This walk-through follows an antibody Fv, a paired VH and VL, as mutations are tried against an Hpt domain-containing protein from Fundidesulfovibrio. Hpt domains are small helical proteins that relay phosphoryl groups in bacterial signalling.

Target: MDINRVPQALRPLLPEFVASGRETLARVREAVAAGEWEAARKAAHALKGSCQLFQLRELGEAARLAEEALLRGEGAREELREFEELLEAVASGK

Starting design: VH: EVKLQESGAELVKPGASVKLSCKASGYTFTNYPIDWVKQRPGQGLEWIGNIFPAAGFANYNEKFKNKATLTVDTSSSTAYMQLSSLTSDDSAVYYCARSDATDLFSGDYAMAFWGQGTSVTVSS VL: DIVMTQSQKFMSTSVGDRVSITCKASQNIGTDLSWYQQKPGKSPKPLIYWATDRDTGVPDRFTGSRSGTDFTLTISNVQSEDLADYFCEQSDDYTLTFGAGTKLELK

Computed backbone of the complex, before any changes:
Amino acid sequence: MDINRVPQALRPLLPEFVASGRETLARVREAVAAGEWEAARKAAHALKGSCQLFQLRELGEAARLAEEALLRGEGAREELREFEELLEAVASGK
Amino acid sequence: EVKLQESGAELVKPGASVKLSCKASGYTFTNYPIDWVKQRPGQGLEWIGNIFPAAGFANYNEKFKNKATLTVDTSSSTAYMQLSSLTSDDSAVYYCARSDATDLFSGDYAMAFWGQGTSVTVSS
Amino acid sequence: DIVMTQSQKFMSTSVGDRVSITCKASQNIGTDLSWYQQKPGKSPKPLIYWATDRDTGVPDRFTGSRSGTDFTLTISNVQSEDLADYFCEQSDDYTLTFGAGTKLELK
């Protein structure tokens, strides 16, 4: 994932972006564990939100795949794990 | 009540520039992006770009990056779009709109609120 | 850019009818699809976001649906005030794009 695509004006906001992503990811996982599938899907949709603005397309694609899995009634475990791995790569500057 | 009040109609000459305004009220101006959209008769809607007032950061459709310049004045809760080097192809109604996105980090980019539109006519 | 195709430029209907307006995306956009209504001389009005969710105050007779890259706005029990142009818009990409619009007219 190429963080050089992130607009220069938005790079100082990456720590806050990562924190928001972690929080939303936790909300998706909590909803899945509770069997609250509509809440899980809506939270997963929100994961993709700012990825478009920050030009983190791979991260946004992982969030979309998670949302689509949840629409099919699946737990999205692999999709959420991939999202988390990509998000942590952003956090470490990779 | 969220309201976007656009500036009045413009009649301008080819080659000139024009600066359109969009005054926002009813919400915290710096919390939401403002989008600009062009509509020519019979050609539908074209997204020009958006601006995030808190950062002053603008995104542009590649087609418009050499035509439009987006700015904000946060003290007056006003967004601006300057159109340069005007030609007849720039004759259109221009809308400002605010998306439903609540901040930079949770993006649902539906354009929930629209201004009334500003007609720009470029006469020869 | 993602191309949004509304293949029907005009559709004729009668009050009380059911109509479906279609929009096709040139690639997978997930559910990042909005529908707008525009009446003559007015600015666009949001109807549907996330492909299926009605915006606040939108009547139940408007429904959105998705099948892959094919999106549909269905208006049941058409009313005279529903005569307007309808546009789809994708927000999956960095550049937002609209369909060319479908004008709904009375027979």

Every structure and outcome here is computed; nobody has yet checked any of it at the bench. Residues are numbered sequentially along each chain.

In the starting model, VH covers a greasy patch. Phe52, Phe57 and Leu104 of VH pack on target Leu53, and Phe57 also reaches target Pro7 and Leu10. VH Phe105 sits among target Glu16, Phe17, Ser20 and Phe54, while its backbone hydrogen-bonds to target Ser50. VL handles the polar side: Asp32 and Asp92 form salt bridges with target Lys48, Trp50 lies against target Lys42 and His45, and Tyr94 packs on target Gln52 and Gln55. This design is the first baseline.

### Trial 1: VH N59H, L104I and F105Y

Three VH mutations arrive together. Asn59 makes only marginal contact with target Leu53, Leu104 packs on that same leucine, and Phe105 fills the pocket described above. The mutant is expected to be a stronger binder, so all three mutations are carried forward. Tyr105 keeps the packing and backbone bond of Phe105 and adds a hydrogen bond to target Glu16. Ile104 now offers a backbone hydrogen bond to target Ser50, and His59 still has only slight contact. The added polar bond on an aromatic ring may help, though the three effects cannot be separated.

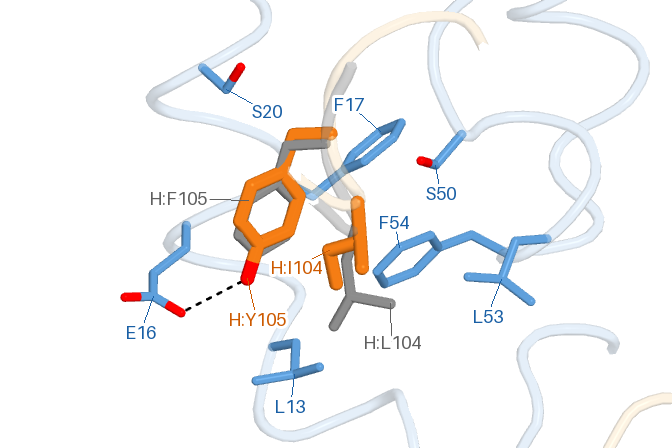
VH F105Y and L104I, with the old side chains in gray, the new ones in orange and target residues, including Glu16, Phe17, Ser50 and Phe54, in blue. Dashes in these pictures mark polar contacts in a single prediction; the text follows the consensus of the predictions, so the two can differ.

### Trial 2: VH S106L and VL W50S

VH Ser106 lies lightly against target Gly49 and Ser50. VL Trp50 packs on target Lys42 and His45 and hydrogen-bonds to His45. The mutant is expected to be a much weaker binder, and the baseline stays put. The model cannot settle on a reliable arrangement for it, so there are no new contacts to interpret, and nothing here shows which mutation matters.

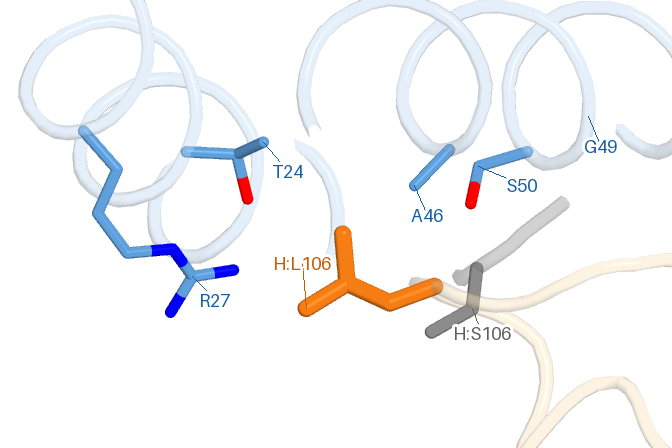
VH S106L, drawn with target Thr24, Arg27, Ala46, Gly49 and Ser50.

### Trial 3: VH F52V and VL W50S

W50S returns with a new partner. In the current baseline VH Phe52 only grazes target Leu13, while VL Trp50 keeps its contacts with target Lys42 and His45. This mutant is expected to be a stronger binder and becomes the baseline. Val52 packs on target Leu10, and VL Ser50 still packs on and hydrogen-bonds to target His45. VH His59 now packs on target Leu53 and hydrogen-bonds to its backbone. Smaller side chains may let the surfaces sit together better, but the pair was tested only as a unit.

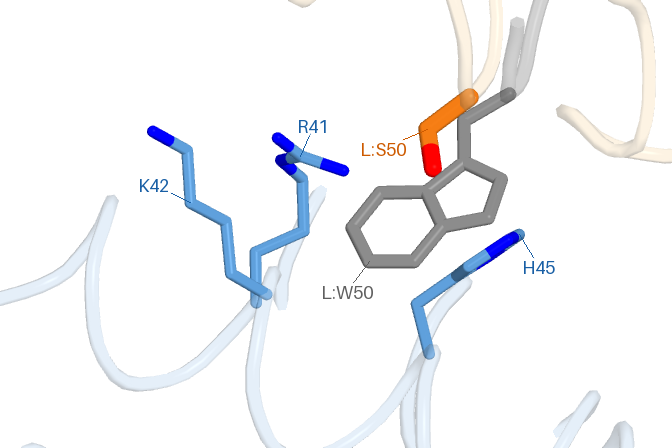
VL W50S, drawn with target Arg41, Lys42 and His45.

### Trial 4: VH A54I, F57Y and I104E

Ala54 has no lasting contact, Phe57 packs on target Pro7, Ala9 and Leu10, and Ile104 packs on target Leu53. With all three changed, the mutant is expected to be a weaker binder, and the baseline is kept. Tyr57 holds the same packing as Phe57, and Ile54 merely grazes target Leu13. Glu104 touches nothing steadily, and VH Tyr105 loses its packing on target Phe17 and its backbone bond to target Ser50. A likely contributor is the charged side chain replacing a greasy one beside a leucine.

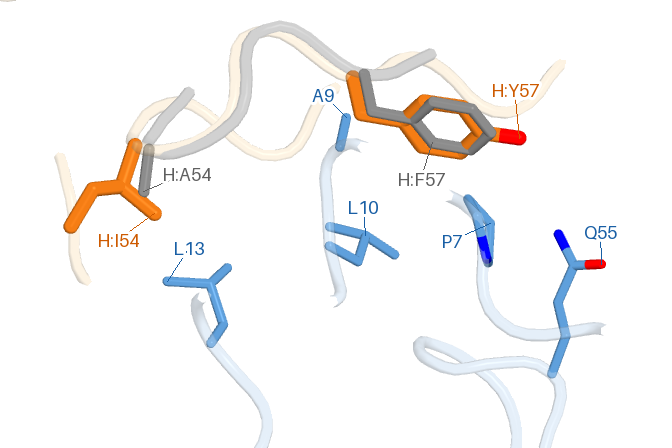
VH F57Y and A54I, drawn with target Pro7, Ala9, Leu10, Leu13 and Gln55.

### Trial 5: VH D103N and VL T95P

Neither VH Asp103 nor VL Thr95 has a steady contact with the target. Even so, the mutant is expected to be a stronger binder, and both mutations join the baseline. Asn103 comes only marginally near target Ser50, and Pro95 still touches nothing. The hydrogen bond from VH Tyr105 to target Glu16, absent from the previous baseline's pose, is present again. These contacts explain the gain only in small part.

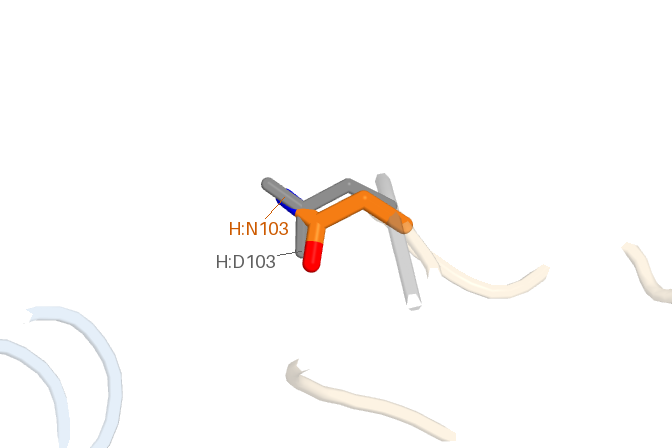
VH D103N, at a position with no target residue close enough to draw.

### Trial 6: VH G107D and VL G30Q

Two glycines are replaced. VH Gly107 lies lightly against target Ala46 and Gly49; VL Gly30 does the same against target Arg64 and Glu68. The result is expected to be a much weaker binder, so the baseline is unchanged. No dependable pose emerges. Both mutations put bulk where there was no side chain, and one or both may simply not fit.

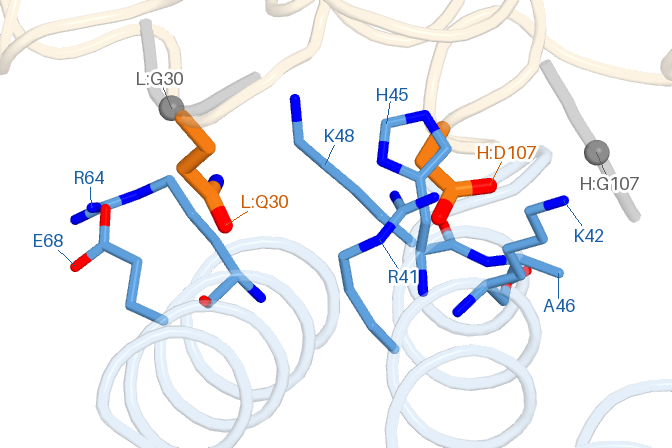
VL G30Q and VH G107D laid onto the earlier design's pose, near target His45, Ala46, Lys48, Arg64 and Glu68.

### Trial 7: VH Y105F and S106D

Tyr105 packs on target Leu13, Glu16, Phe17 and Phe54, hydrogen-bonds to Glu16, and makes a backbone bond to target Ser50. Ser106 also makes a backbone bond to that serine. The mutant is expected to bind about as well as the baseline, which stays. Phe105 keeps the packing and the backbone bond but not the bond to Glu16. Asp106 forms a salt bridge with target Arg27. One plausible reading is that this new charge pair offsets the lost polar contact.

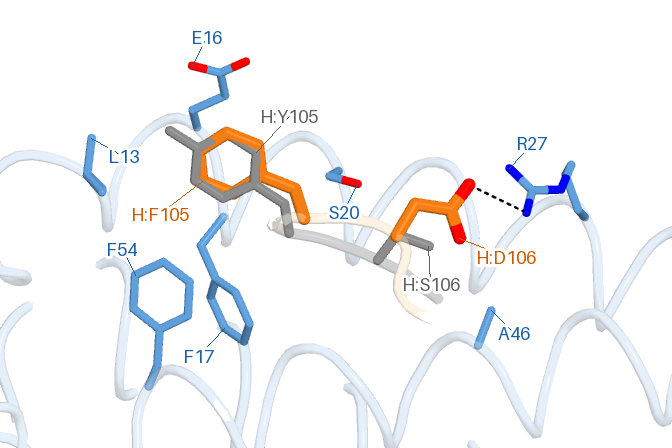
VH Y105F and S106D, drawn with target Glu16, Phe17, Ser20, Arg27 and Phe54.

### Trial 8: VH F57L and VL N28D

VH Phe57 packs on target Pro7, Ala9 and Leu10, while VL Asn28 has slight contact with target Arg64 and Glu68. The mutant is expected to be a much weaker binder, and the baseline holds. Asp28 gains a salt bridge with target Arg64, but Leu57 no longer reaches Ala9. Nearby, VH Val52 loses target Leu10, Ala54 loses Leu13, and His59 loses its bond to the Leu53 backbone. Leucine lacks the aromatic ring of phenylalanine and probably covers this patch less well.

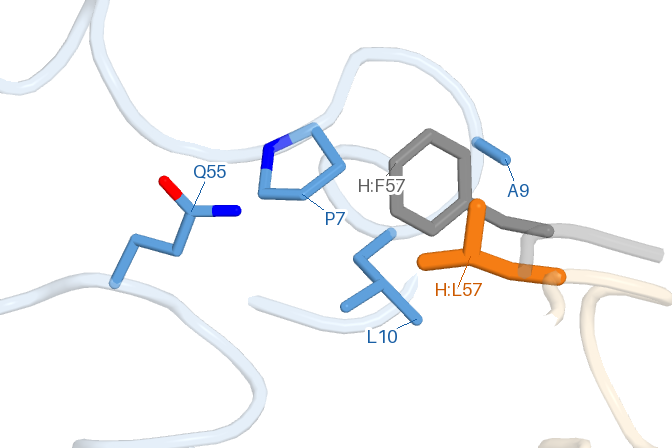
VH F57L, drawn with target Pro7, Ala9, Leu10 and Gln55.

### Trial 9: VH Y105E, VL S50K and VL D93E

VH Tyr105 has the contacts listed in trial 7. VL Ser50 packs on and hydrogen-bonds to target His45, and VL Asp93 sits loosely near target Gln52 and Arg57. Together the three changes give a mutant that is expected to be a much weaker binder; the baseline remains. Its pose is too uncertain to read contacts from. Glu105 would bring a negative charge towards target Glu16, which may be part of the problem.

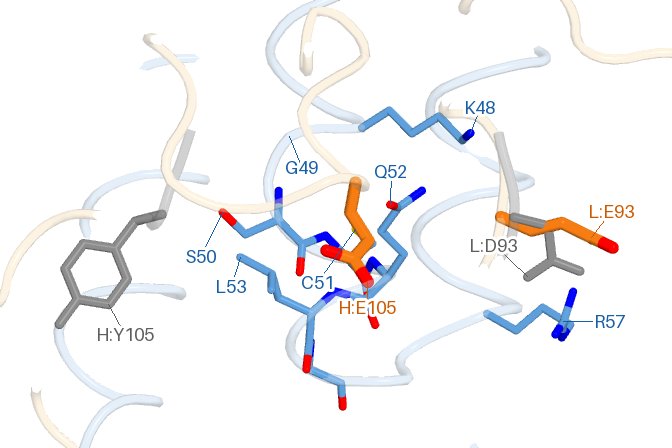
VH Y105E and VL D93E laid onto the earlier design's pose, near target Ser50, Gln52, Phe54 and Arg57.

### Trial 10: VH Y109T and VL L96V

VH Tyr109 packs on target Gly49 and Ser50 and hydrogen-bonds to Ser50; VL Leu96 just grazes target Gln52. The predicted binding is essentially unchanged, and the baseline stays. Thr109 keeps only slight contact with Gly49, Val96 has none, and VH Tyr105 loses its hydrogen bond to target Glu16. Contacts disappear without a predicted cost, so they may contribute little here.

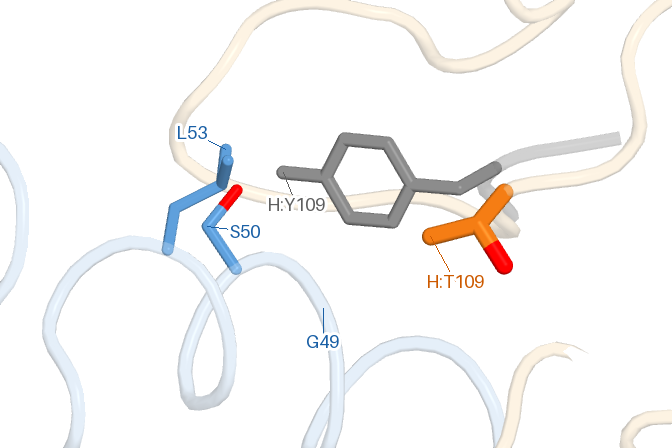
VH Y109T, drawn with target Gly49, Ser50 and Leu53.

### Trial 11: VH A55I and VL S50D

VH Ala55 packs on target Ala9, and VL Ser50 on target His45, with a hydrogen bond. This mutant is expected to be a weaker binder, leaving the baseline in place. Ile55 reaches target Ala9, Leu10 and Leu13, but VH Val52 and Ala54 lose their packing. VL Asp50 forms a salt bridge with target Arg41 yet lies near target Glu38 and Glu67. Repulsion between these negative charges may outweigh the new salt bridge.

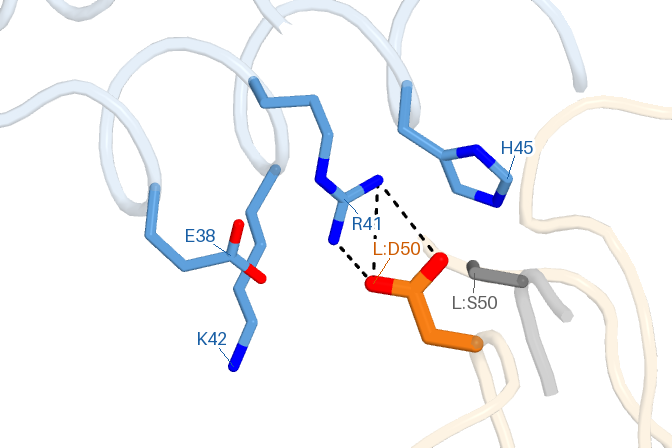
VL S50D, drawn with target Glu38, Arg41, Lys42 and His45.

### Trial 12: VH F57L and VL D53G

F57L is tried again, removing the same packing on target Pro7, Ala9 and Leu10. VL Asp53 forms a salt bridge with target Arg41, though it also lies near target Glu38. The mutant is expected to be a much weaker binder, and the baseline is retained. No trustworthy pose results. Losing an aromatic ring and a charge partner together could account for it, but the shares are unknown.

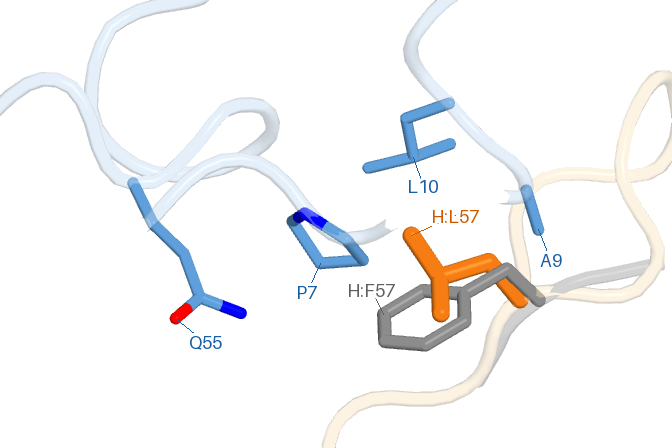
VH F57L laid onto the earlier design's pose, near target Pro7, Ala9, Leu10 and Gln55.

### Trial 13: VL D32N and D92L

Both VL aspartates form salt bridges with target Lys48. Asp32 also packs on that lysine, and the backbone of Asp92 hydrogen-bonds to target Lys48 and Gln52. With both replaced, the mutant is expected to be a much weaker binder, so the baseline does not move. The model finds no settled pose. The likely reason is that Lys48 loses both of its negative partners at once.

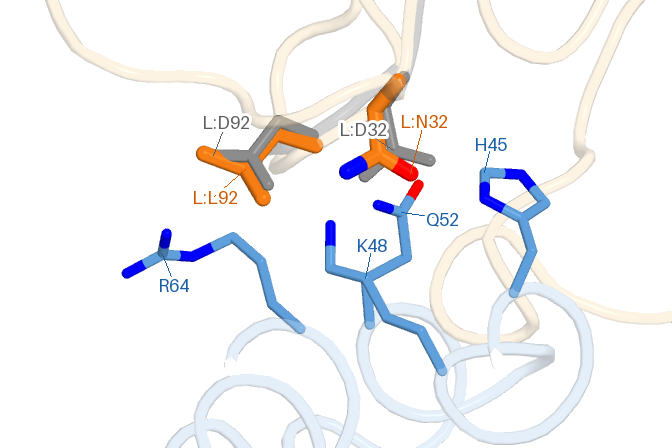
VL D92L and D32N laid onto the earlier design's pose, near target His45, Lys48, Gln52 and Arg64.

### Trial 14: VH H59F and Y105K

His59 packs on target Leu53 and hydrogen-bonds to its backbone; Tyr105 keeps its familiar pocket. The mutant is expected to match the baseline, which is not replaced. Phe59 packs on target Pro7, Leu10, Leu53 and Gln55, whereas Lys105 retains only the backbone bond to target Ser50. VH Ile104 now packs on target Glu16 and Phe17. The extra greasy contact may compensate for what position 105 gives up.

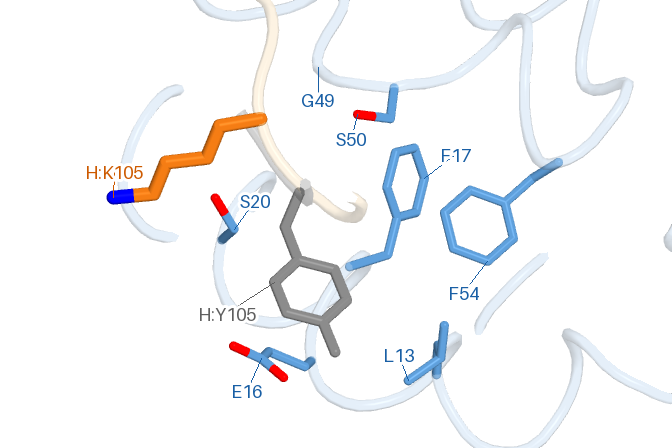
VH Y105K, drawn with target Glu16, Phe17, Ser20, Ser50 and Phe54.

### Trial 15: VH A54V and Y105T

Ala54 packs on target Leu13, and Tyr105 is as before. Again the mutant is expected to be neither stronger nor weaker to any real degree, and the baseline stays. Val54 keeps the Leu13 contact, and Thr105 keeps only its backbone bond to target Ser50. That shared backbone bond may matter more than the side chain.

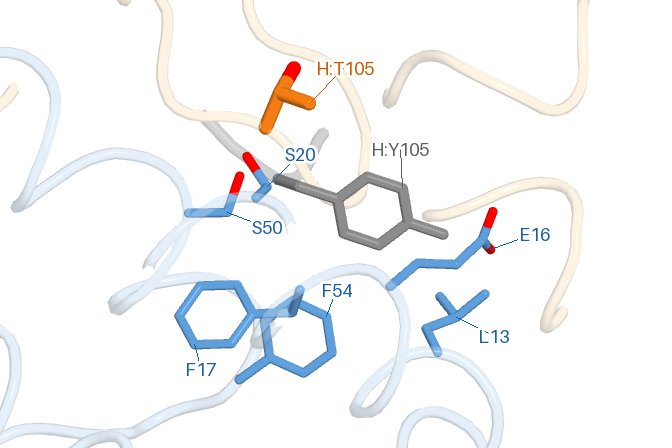
VH Y105T, drawn with target Leu13, Glu16, Phe17, Ser50 and Phe54.

### Trial 16: VH Y109R and VL D93S

VH Tyr109 packs on target Gly49 and Ser50 and hydrogen-bonds to the serine; VL Asp93 is loosely near target Gln52 and Arg57. Predicted binding hardly shifts, and neither mutation is adopted. Arg109 has no steady contact, Ser93 only grazes Gln52, and VH Tyr105 gains packing on target Ser20. As with Thr109, the lost tyrosine contacts carry no clear predicted cost.

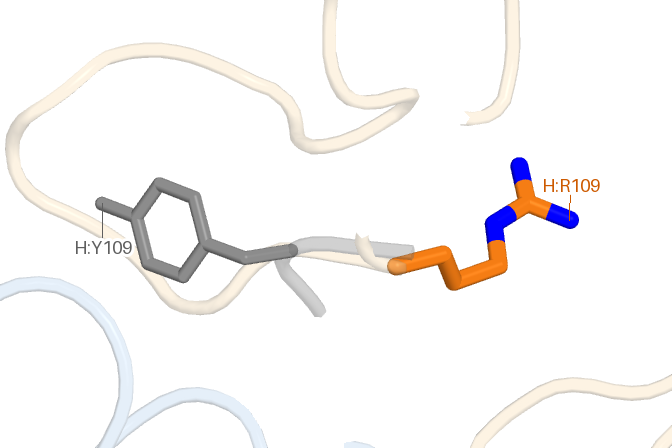
VH Y109R, with the old binder laid onto the new pose and no target residue close enough to draw.

### Trial 17: VH S106L and VL L96Y

S106L comes back, now on a different background. VH Ser106 makes a backbone bond to target Ser50, and VL Leu96 grazes target Gln52. The mutant is expected to be a stronger binder and becomes the baseline. Leu106 packs on target Thr24, Ala46 and Leu47, and VL Tyr96 hydrogen-bonds to Gln52. VH Gly107 pairs backbone to backbone with target Ala46, and VH Asp108 hydrogen-bonds to target His45. Greasy packing by Leu106 is a plausible contributor, but Tyr96 changed too.

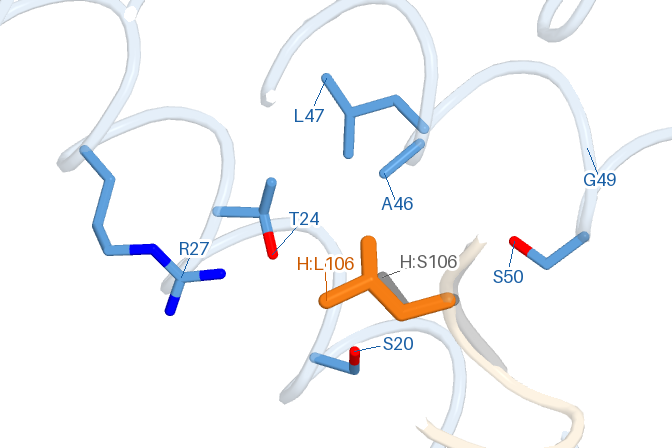
VH S106L, drawn with target Thr24, Arg27, Ala46, Leu47 and Ser50.

This last mutant is the best design overall, and is expected to be a much stronger binder than the starting one. It carries VH F52V, N59H, D103N, L104I, F105Y and S106L, with VL W50S, T95P and L96Y.

Final design: VH: EVKLQESGAELVKPGASVKLSCKASGYTFTNYPIDWVKQRPGQGLEWIGNIVPAAGFAHYNEKFKNKATLTVDTSSSTAYMQLSSLTSDDSAVYYCARSDATNIYLGDYAMAFWGQGTSVTVSS VL: DIVMTQSQKFMSTSVGDRVSITCKASQNIGTDLSWYQQKPGKSPKPLIYSATDRDTGVPDRFTGSRSGTDFTLTISNVQSEDLADYFCEQSDDYPYTFGAGTKLELK

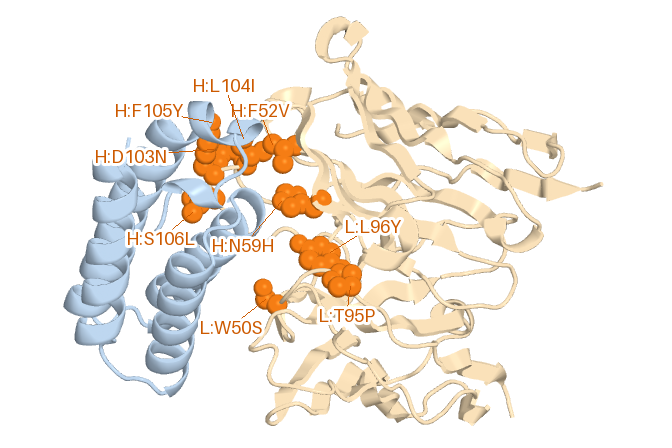
The whole final complex, with the target in pale blue, the binder in pale orange and the side chains that differ from the start as orange spheres.

### What this target wants from a binder

The predictions favor a greasy VH surface over target Pro7, Ala9, Leu10 and Leu53. Phenylalanine at VH 57 looks important: both mutants with leucine there fare far worse, though each carried a second mutation. VH 59 suits histidine or phenylalanine. VH 54 and 55 are best kept small, since isoleucine at either appears only in weaker mutants.

VH 105 is tolerant: tyrosine, phenylalanine, lysine and threonine are all compatible with good predicted binding, but glutamate, near target Glu16, appears only in a failed mutant. Leucine at VH 106 can pack on target Thr24, Ala46 and Leu47, although its benefit seems to depend on the background. VH 109 is also forgiving.

On the VL side, keep Asp32 and Asp92 facing target Lys48, and a small polar serine at position 50 by target His45. Avoid adding negative charge near target Glu38 and Glu67, charge in place of greasy VH 104, and bulk at VH Gly107 or VL Gly30. Most of these mutations were tested in combination, so each lesson is a lead to test singly.